# Shaping a minibinder for a PTS EIIA domain

A histidine on a β-strand, flanked by hydrophobic side chains and arginines, marks this site on a PTS EIIA type-2 domain-containing protein from Pseudomonadota. A 63-residue minibinder meets it with a helix, loops and a sheet. Every structure and binding outcome here comes from prediction, not measurement.

Target: MRQAARANESSDCGPLKRLLSRERVAANVKISSKKRMLEELAELLSRQLPGMDQQTVFSILNERERLGSTGIGHGIALPHGRLNGIHEPIAAAMKLAQPLDFDAIDDQPITMVIGLLVPAEATDQHLRILSDLTGAFSDSGFRHAVGEANDADSLFSLLA

Starting binder: MEIKVEANGLFDDAYDAVSYGLSTLRLVSETPNESIYRFEYKGERYAIVVKDGKLTVYRIEEQ

Substitutions always belong to the binder. Each variant is built from and compared with the reference, the best design so far.

## 1. D16I+V18G+L25F+R26I

Binder D16 has no steady partner, V18 touches target L127, and L25 and R26 hydrogen-bond to target T134. The predicted interaction loses much of its strength. No reliable bound structure emerges, leaving the cause unresolved.

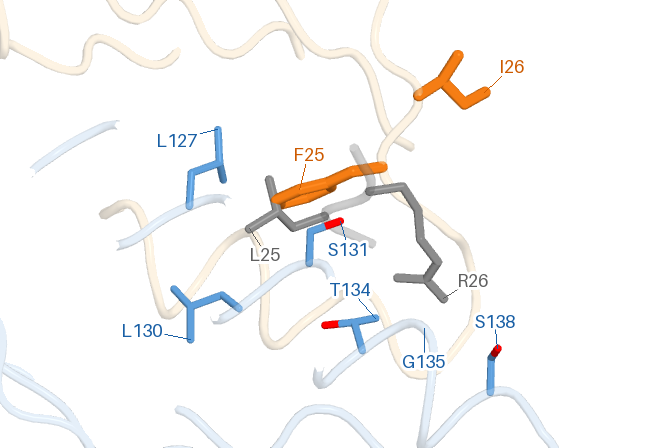
L25F+R26I near target L130 and T134, with old side chains gray, new ones orange and target residues blue. Here and below, any dashes link polar atoms that lie close in one sampled model; the text counts only contacts that most of the models share.

## 2. N8S+D16E+V18L+S23A

Binder N8 and D16 lack steady contacts, while V18 and S23 meet target L127 and I72, respectively. The variant is predicted to associate less readily than the reference. Both contacts persist and A23 adds target I105, so the contacts do not explain the decline.

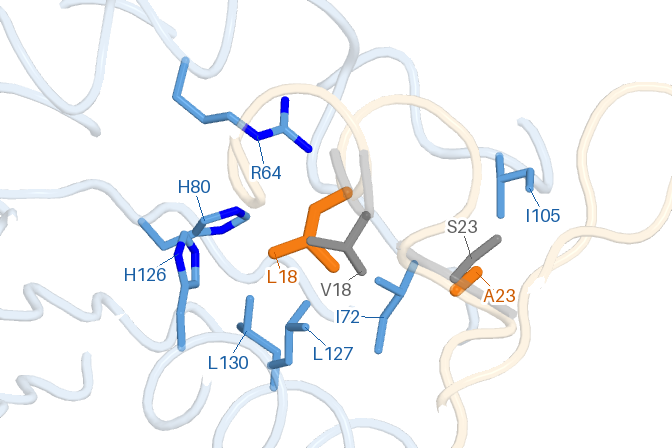
V18L+S23A near target I72, I105 and L127.

## 3. L22I

Binder L22 nestles among target T70, I72, L78, H80 and L130. The modelled interaction suffers. Isoleucine loses T70, and binder R26 loses its hydrogen bond to target T134, although binder S19 gains one to H80. Which change matters is unclear.

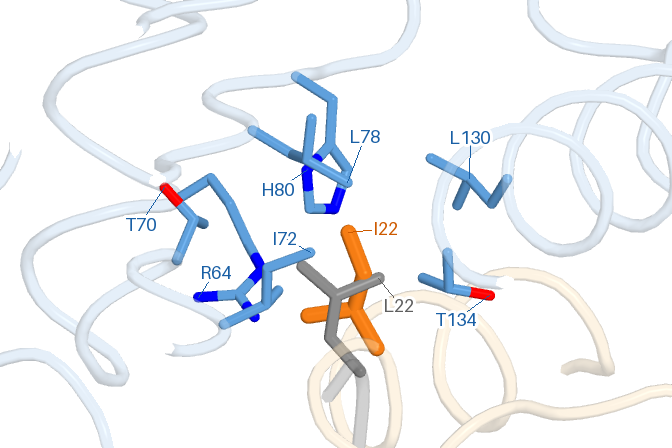
L22I among target T70, I72, H80 and L130.

## 4. Y15D+E30G

On the binder helix, Y15 lies against target R82 and H126; on the sheet, E30 forms a salt bridge with target R128. The variant is predicted to perform far worse, with no dependable placement. Removing an aromatic ring and a charge pair probably weakens two attachment points.

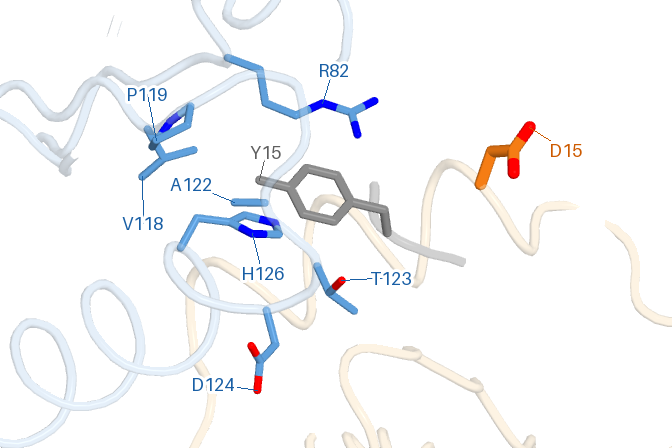
Y15D, overlaid on the reference pose, near target R82 and H126.

## 5. Y15W+L22V+L25F+L55M

Binder Y15 meets target R82 and H126, loop residues L22 and L25 share target L130, and strand residue L55 touches target T123. The computed consequence for complex formation is a gain, and this variant becomes the reference.

W15 adds target H80, V118, A122 and L130. F25 and M55 both reach target L127, while V22 retains only H80. Broader nonpolar burial plausibly helps, though no substitution can be credited alone.

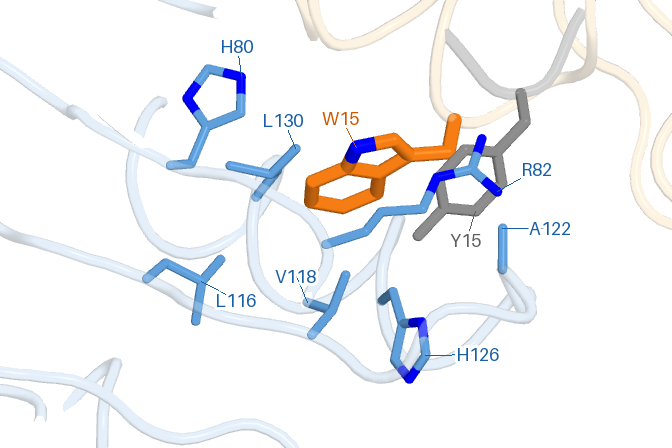
Y15W among target H80, V118, H126 and L130.

## 6. D16L+F25V+R26D+E30R

Binder D16 now pairs with target R82, and E30 with target R128. F25 covers target L127, L130 and S131, which R26 grazes. The variant is expected to hold on far more loosely, and no convincing complex forms. Lost salt bridges, repulsion from R128 and reduced packing could all contribute.

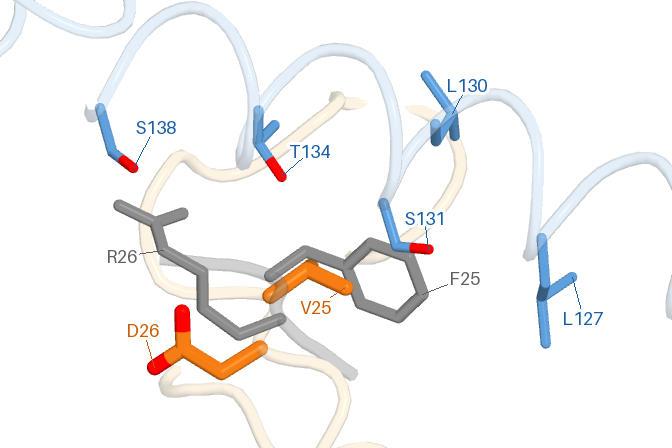
F25V+R26D, overlaid on the reference pose, near target L130 and S131.

## 7. W15M+L27K

Binder W15 fills the pocket around target V118 and H126, while L27 skims target R128 and S131. The predicted interaction loses strength. M15 retains only target H80 and H126, K27 stays peripheral, and binder E30 loses its salt bridge. An underfilled pocket is one likely cause.

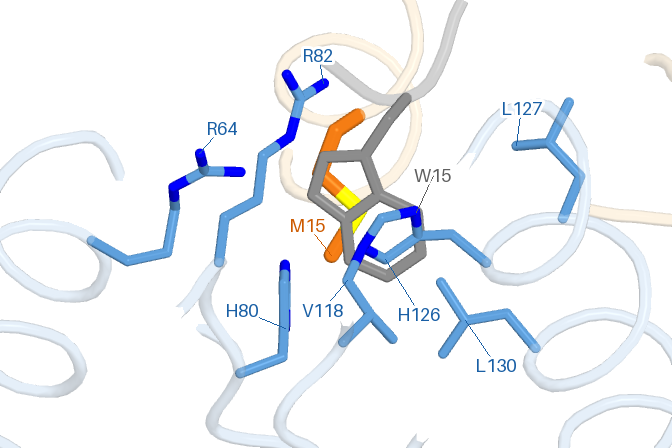
W15M near target H80, V118 and H126.

## 8. Y20L+S23A

Binder Y20, on the helix, rests against target L67; S23, in the following loop, meets target I72 and I105. The variant is predicted to associate more readily and becomes the reference. Its partners are unchanged. Alanine may suit the isoleucines better than polar serine does, but its effect is not isolated.

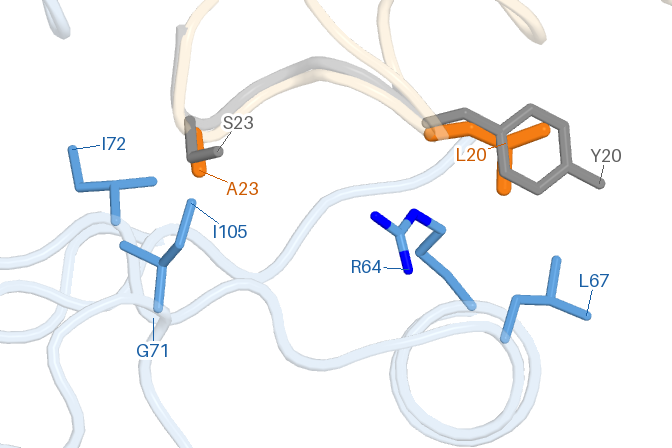
Y20L+S23A near target L67, I72 and I105.

## 9. V18F+A23V+E30Y+M55E

Binder V18 and M55 share target L127, A23 meets the target isoleucines, and E30 pairs with target R128. The modelled interaction suffers greatly, leaving no trustworthy pose. Crowding, a lost salt bridge and new charge near target D124 are possible causes.

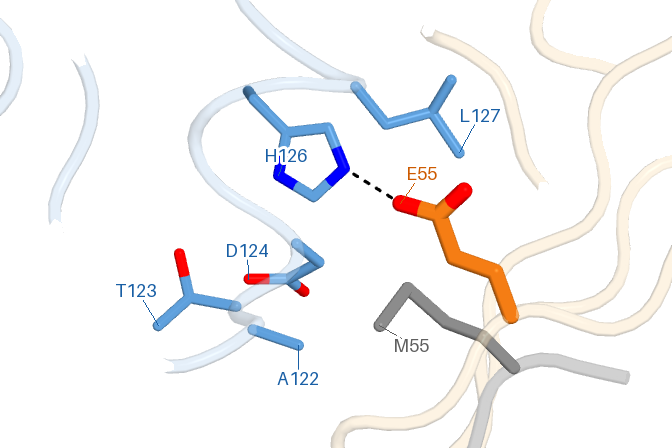
M55E near target T123, D124 and L127.

## 10. L20M

Binder L20 leans on target L67. The variant is predicted to perform on par with the reference, which stays. Methionine preserves the contact, suggesting that exact shape matters little here.

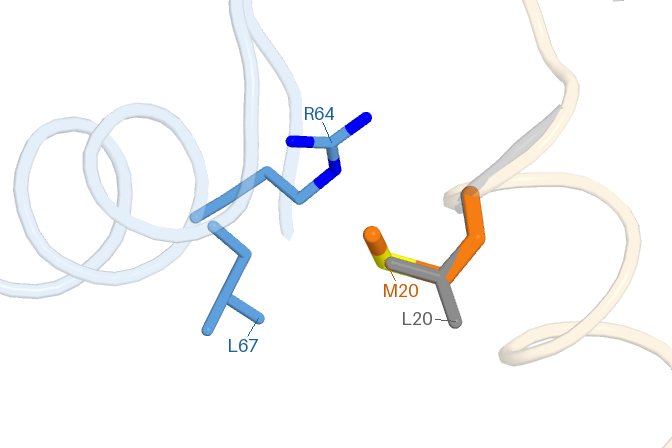
L20M beside target R64 and L67.

## 11. W15Y+A23S+F25L+M55L

These substitutions restore starting residues where binder W15 fills its pocket, A23 meets target I72, and F25 and M55 flank target L127. The computed result is a loss in binding. Y15 lacks tryptophan's contacts with target V118, A122 and L130, and L55 loses target T123, so reduced burial may be responsible.

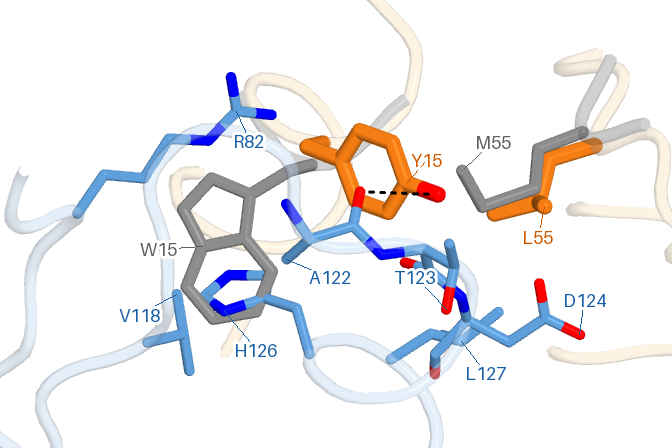
W15Y+M55L near target V118, T123 and H126.

## 12. D13G+W15M+L20W+E30D

Binder D13 and E30 pair with target R82 and R128, W15 occupies its pocket, and L20 touches target L67. The variant is expected to hold on far more loosely. W20 and D30 keep their partners, but M15 covers less, and R82 loses its salt bridges to binder positions 13 and 16. This points to damage around R82.

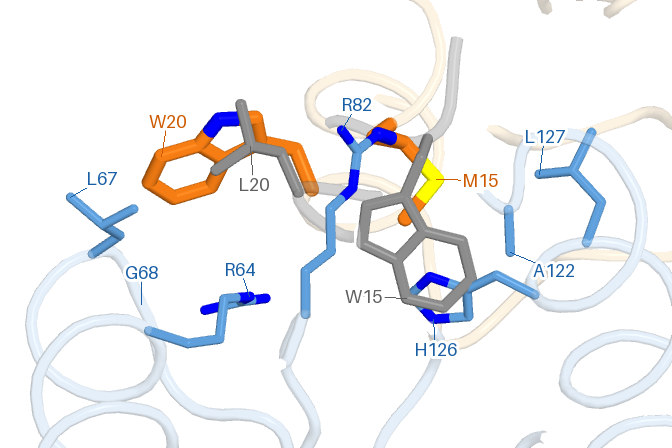
W15M+L20W near target L67, R82 and H126.

## 13. W15Y+S19A+V22N+F25L

Binder S19 hydrogen-bonds to target R64 and H80, V22 touches H80, and W15 and F25 share target L130. The predicted interaction weakens sharply. A19 touches target L78 but lacks those hydrogen bonds, and N22 only grazes target T134. Polar and packing losses probably combine.

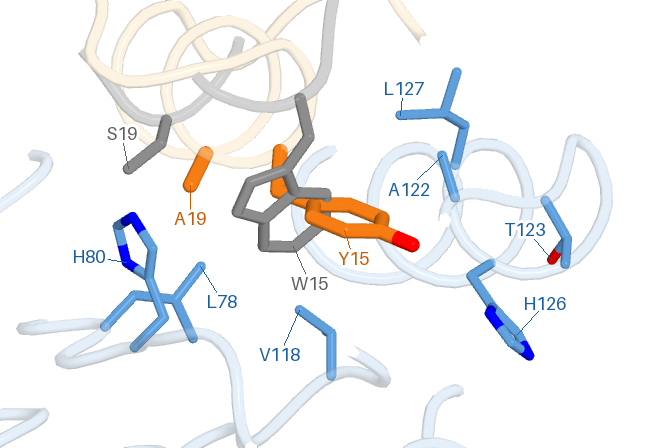
W15Y+S19A near target L78, H80 and H126.

## 14. L20R

Arginine replaces the binder leucine resting on target L67. The variant is predicted to associate about as readily as the reference and is not kept. R20 merely brushes target R64 and L67, and binder D16 loses its salt bridge, suggesting that neither this packing nor that bridge is essential.

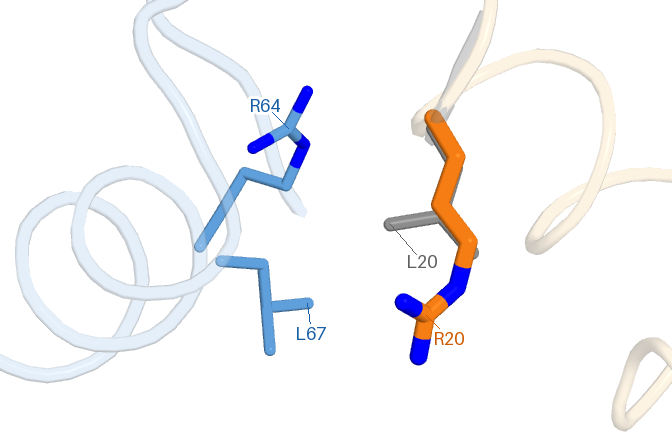
L20R beside target R64 and L67.

## 15. D13A+V50A

Binder D13, in a loop, pairs with target R82; V50, on a strand, touches target D124. The modelled interaction suffers badly. A13 has no steady partner, and A50 scarcely reaches D124. As in variant 12, losing the aspartate is a plausible cause, though neither variant isolates it.

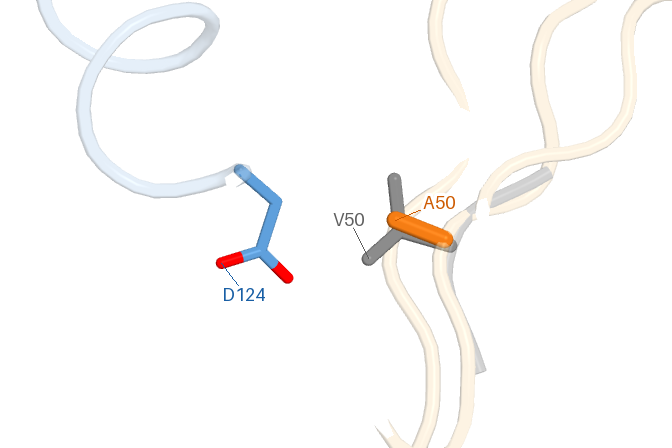
V50A beside target D124.

## 16. V18A

Binder V18 projects from the helix onto target L127. The variant is predicted to perform better and becomes the reference. A18 itself makes little contact, but binder V22 gains target I72 and L130, and R26 regains its hydrogen bond to target T134. The smaller, helix-favoring residue probably lets its neighbors settle closer.

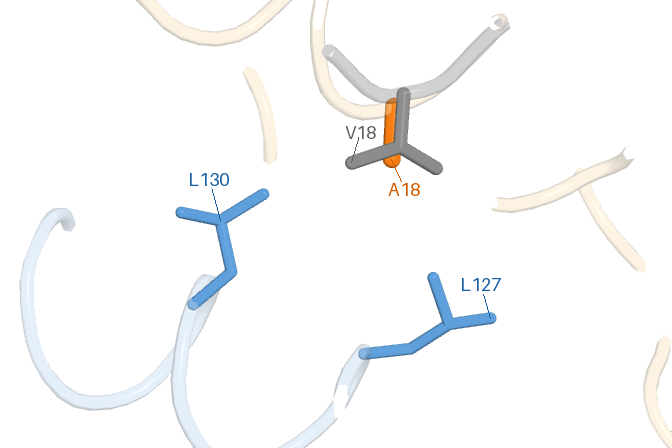
V18A beside target L127 and L130.

## 17. L27D

Binder L27, on the sheet, lies against target R128. The prediction shows little difference in complex formation, so the reference stays. D27 forms a salt bridge with R128 while binder E30 loses its own, apparently trading one charge pair for another.

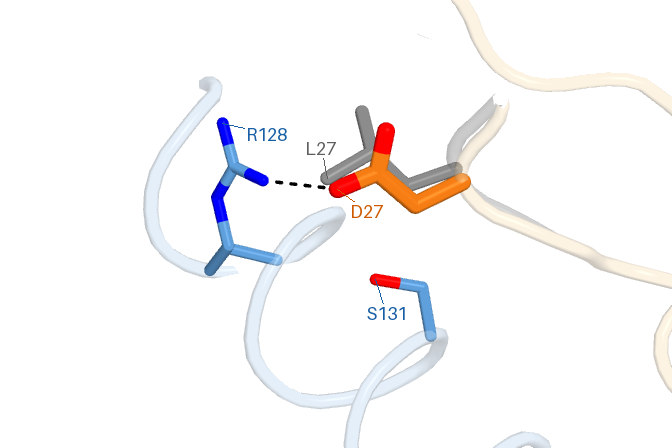
L27D beside target R128 and S131.

## 18. A23G+F25W+L27F+Y37Q

Binder A23 meets the target isoleucines, while F25, L27 and Y37 line the target helix bearing L127 and R128. The variant is expected to hold on far more loosely and finds no credible placement. Added bulk, a more flexible loop or the missing tyrosine ring could each disrupt the fit.

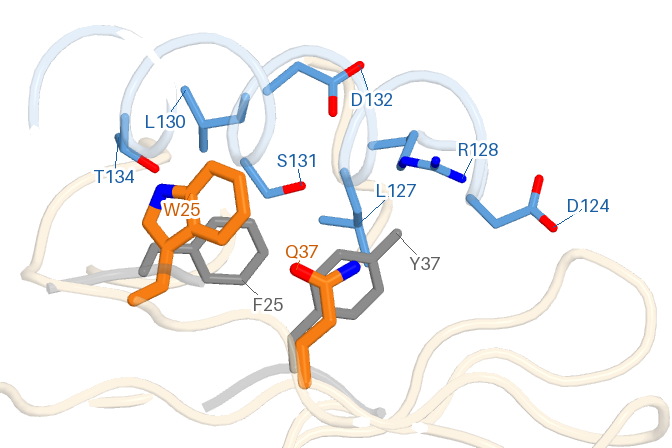
F25W+Y37Q, overlaid on the reference pose, near target L127, R128 and S131.

## 19. S19W

Binder S19, on the helix, hydrogen-bonds to target R64 and H80. The predicted interaction loses much of its strength. W19 reaches target L78, L116 and L130 but forfeits those bonds, and binder W15 and V22 lose contact with H80. The new hydrophobic contacts seem unable to repay lost polar bonds and displaced neighbors.

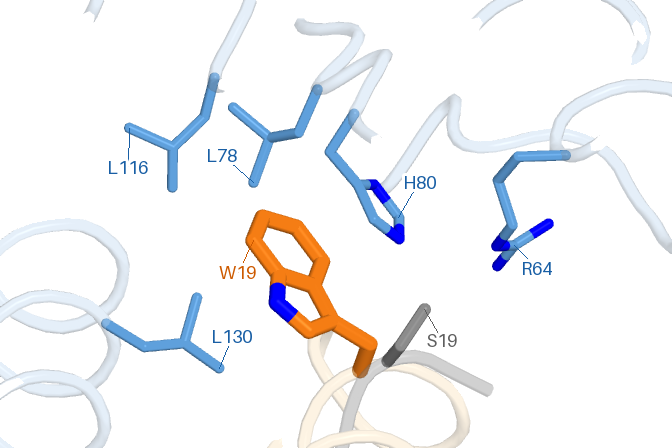
S19W among target R64, L78, H80 and L116.

## What the target wants

Variant 16 is the best design, with far better predicted binding than the start. It carries Y15W+V18A+Y20L+L22V+S23A+L25F+L55M.

Final binder: MEIKVEANGLFDDAWDAASLGVATFRLVSETPNESIYRFEYKGERYAIVVKDGKMTVYRIEEQ

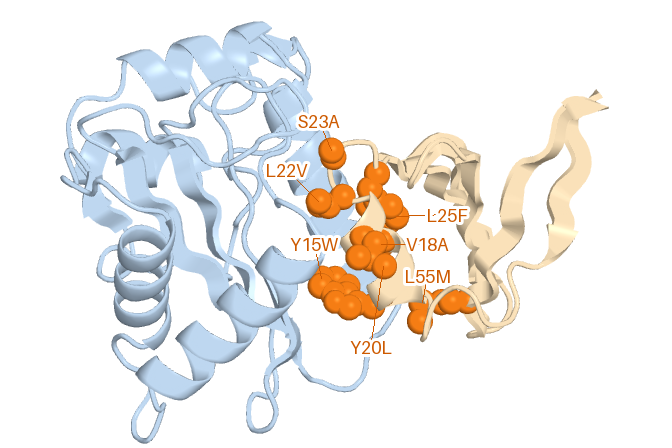
The final complex, with the target pale blue, the binder pale orange and side chains that differ from the start as orange spheres.

The predictions favor a hydrophobic center bordered by acidic residues. Binder W15 fills the pocket between target H80, V118 and H126, while binder F25, Y37, I48 and M55 surround target L127. At the edges, binder D13 and E30 pair with target R82 and R128. Support for these choices comes from modelled contacts and combined substitutions, so their individual weights remain uncertain.

Small side chains are favored nearby: alanine at binder position 18, a hydrogen-bonding serine at 19 and probably alanine at 23. Position 22 carries a nonpolar contact with target H80, whereas position 20 accepts leucine, methionine or arginine.

The predictions argue against bulk at binder position 19, and against combinations that shrink W15 or strip the target arginines of their acidic partners. New contacts appear useful only when the neighboring residues still fit.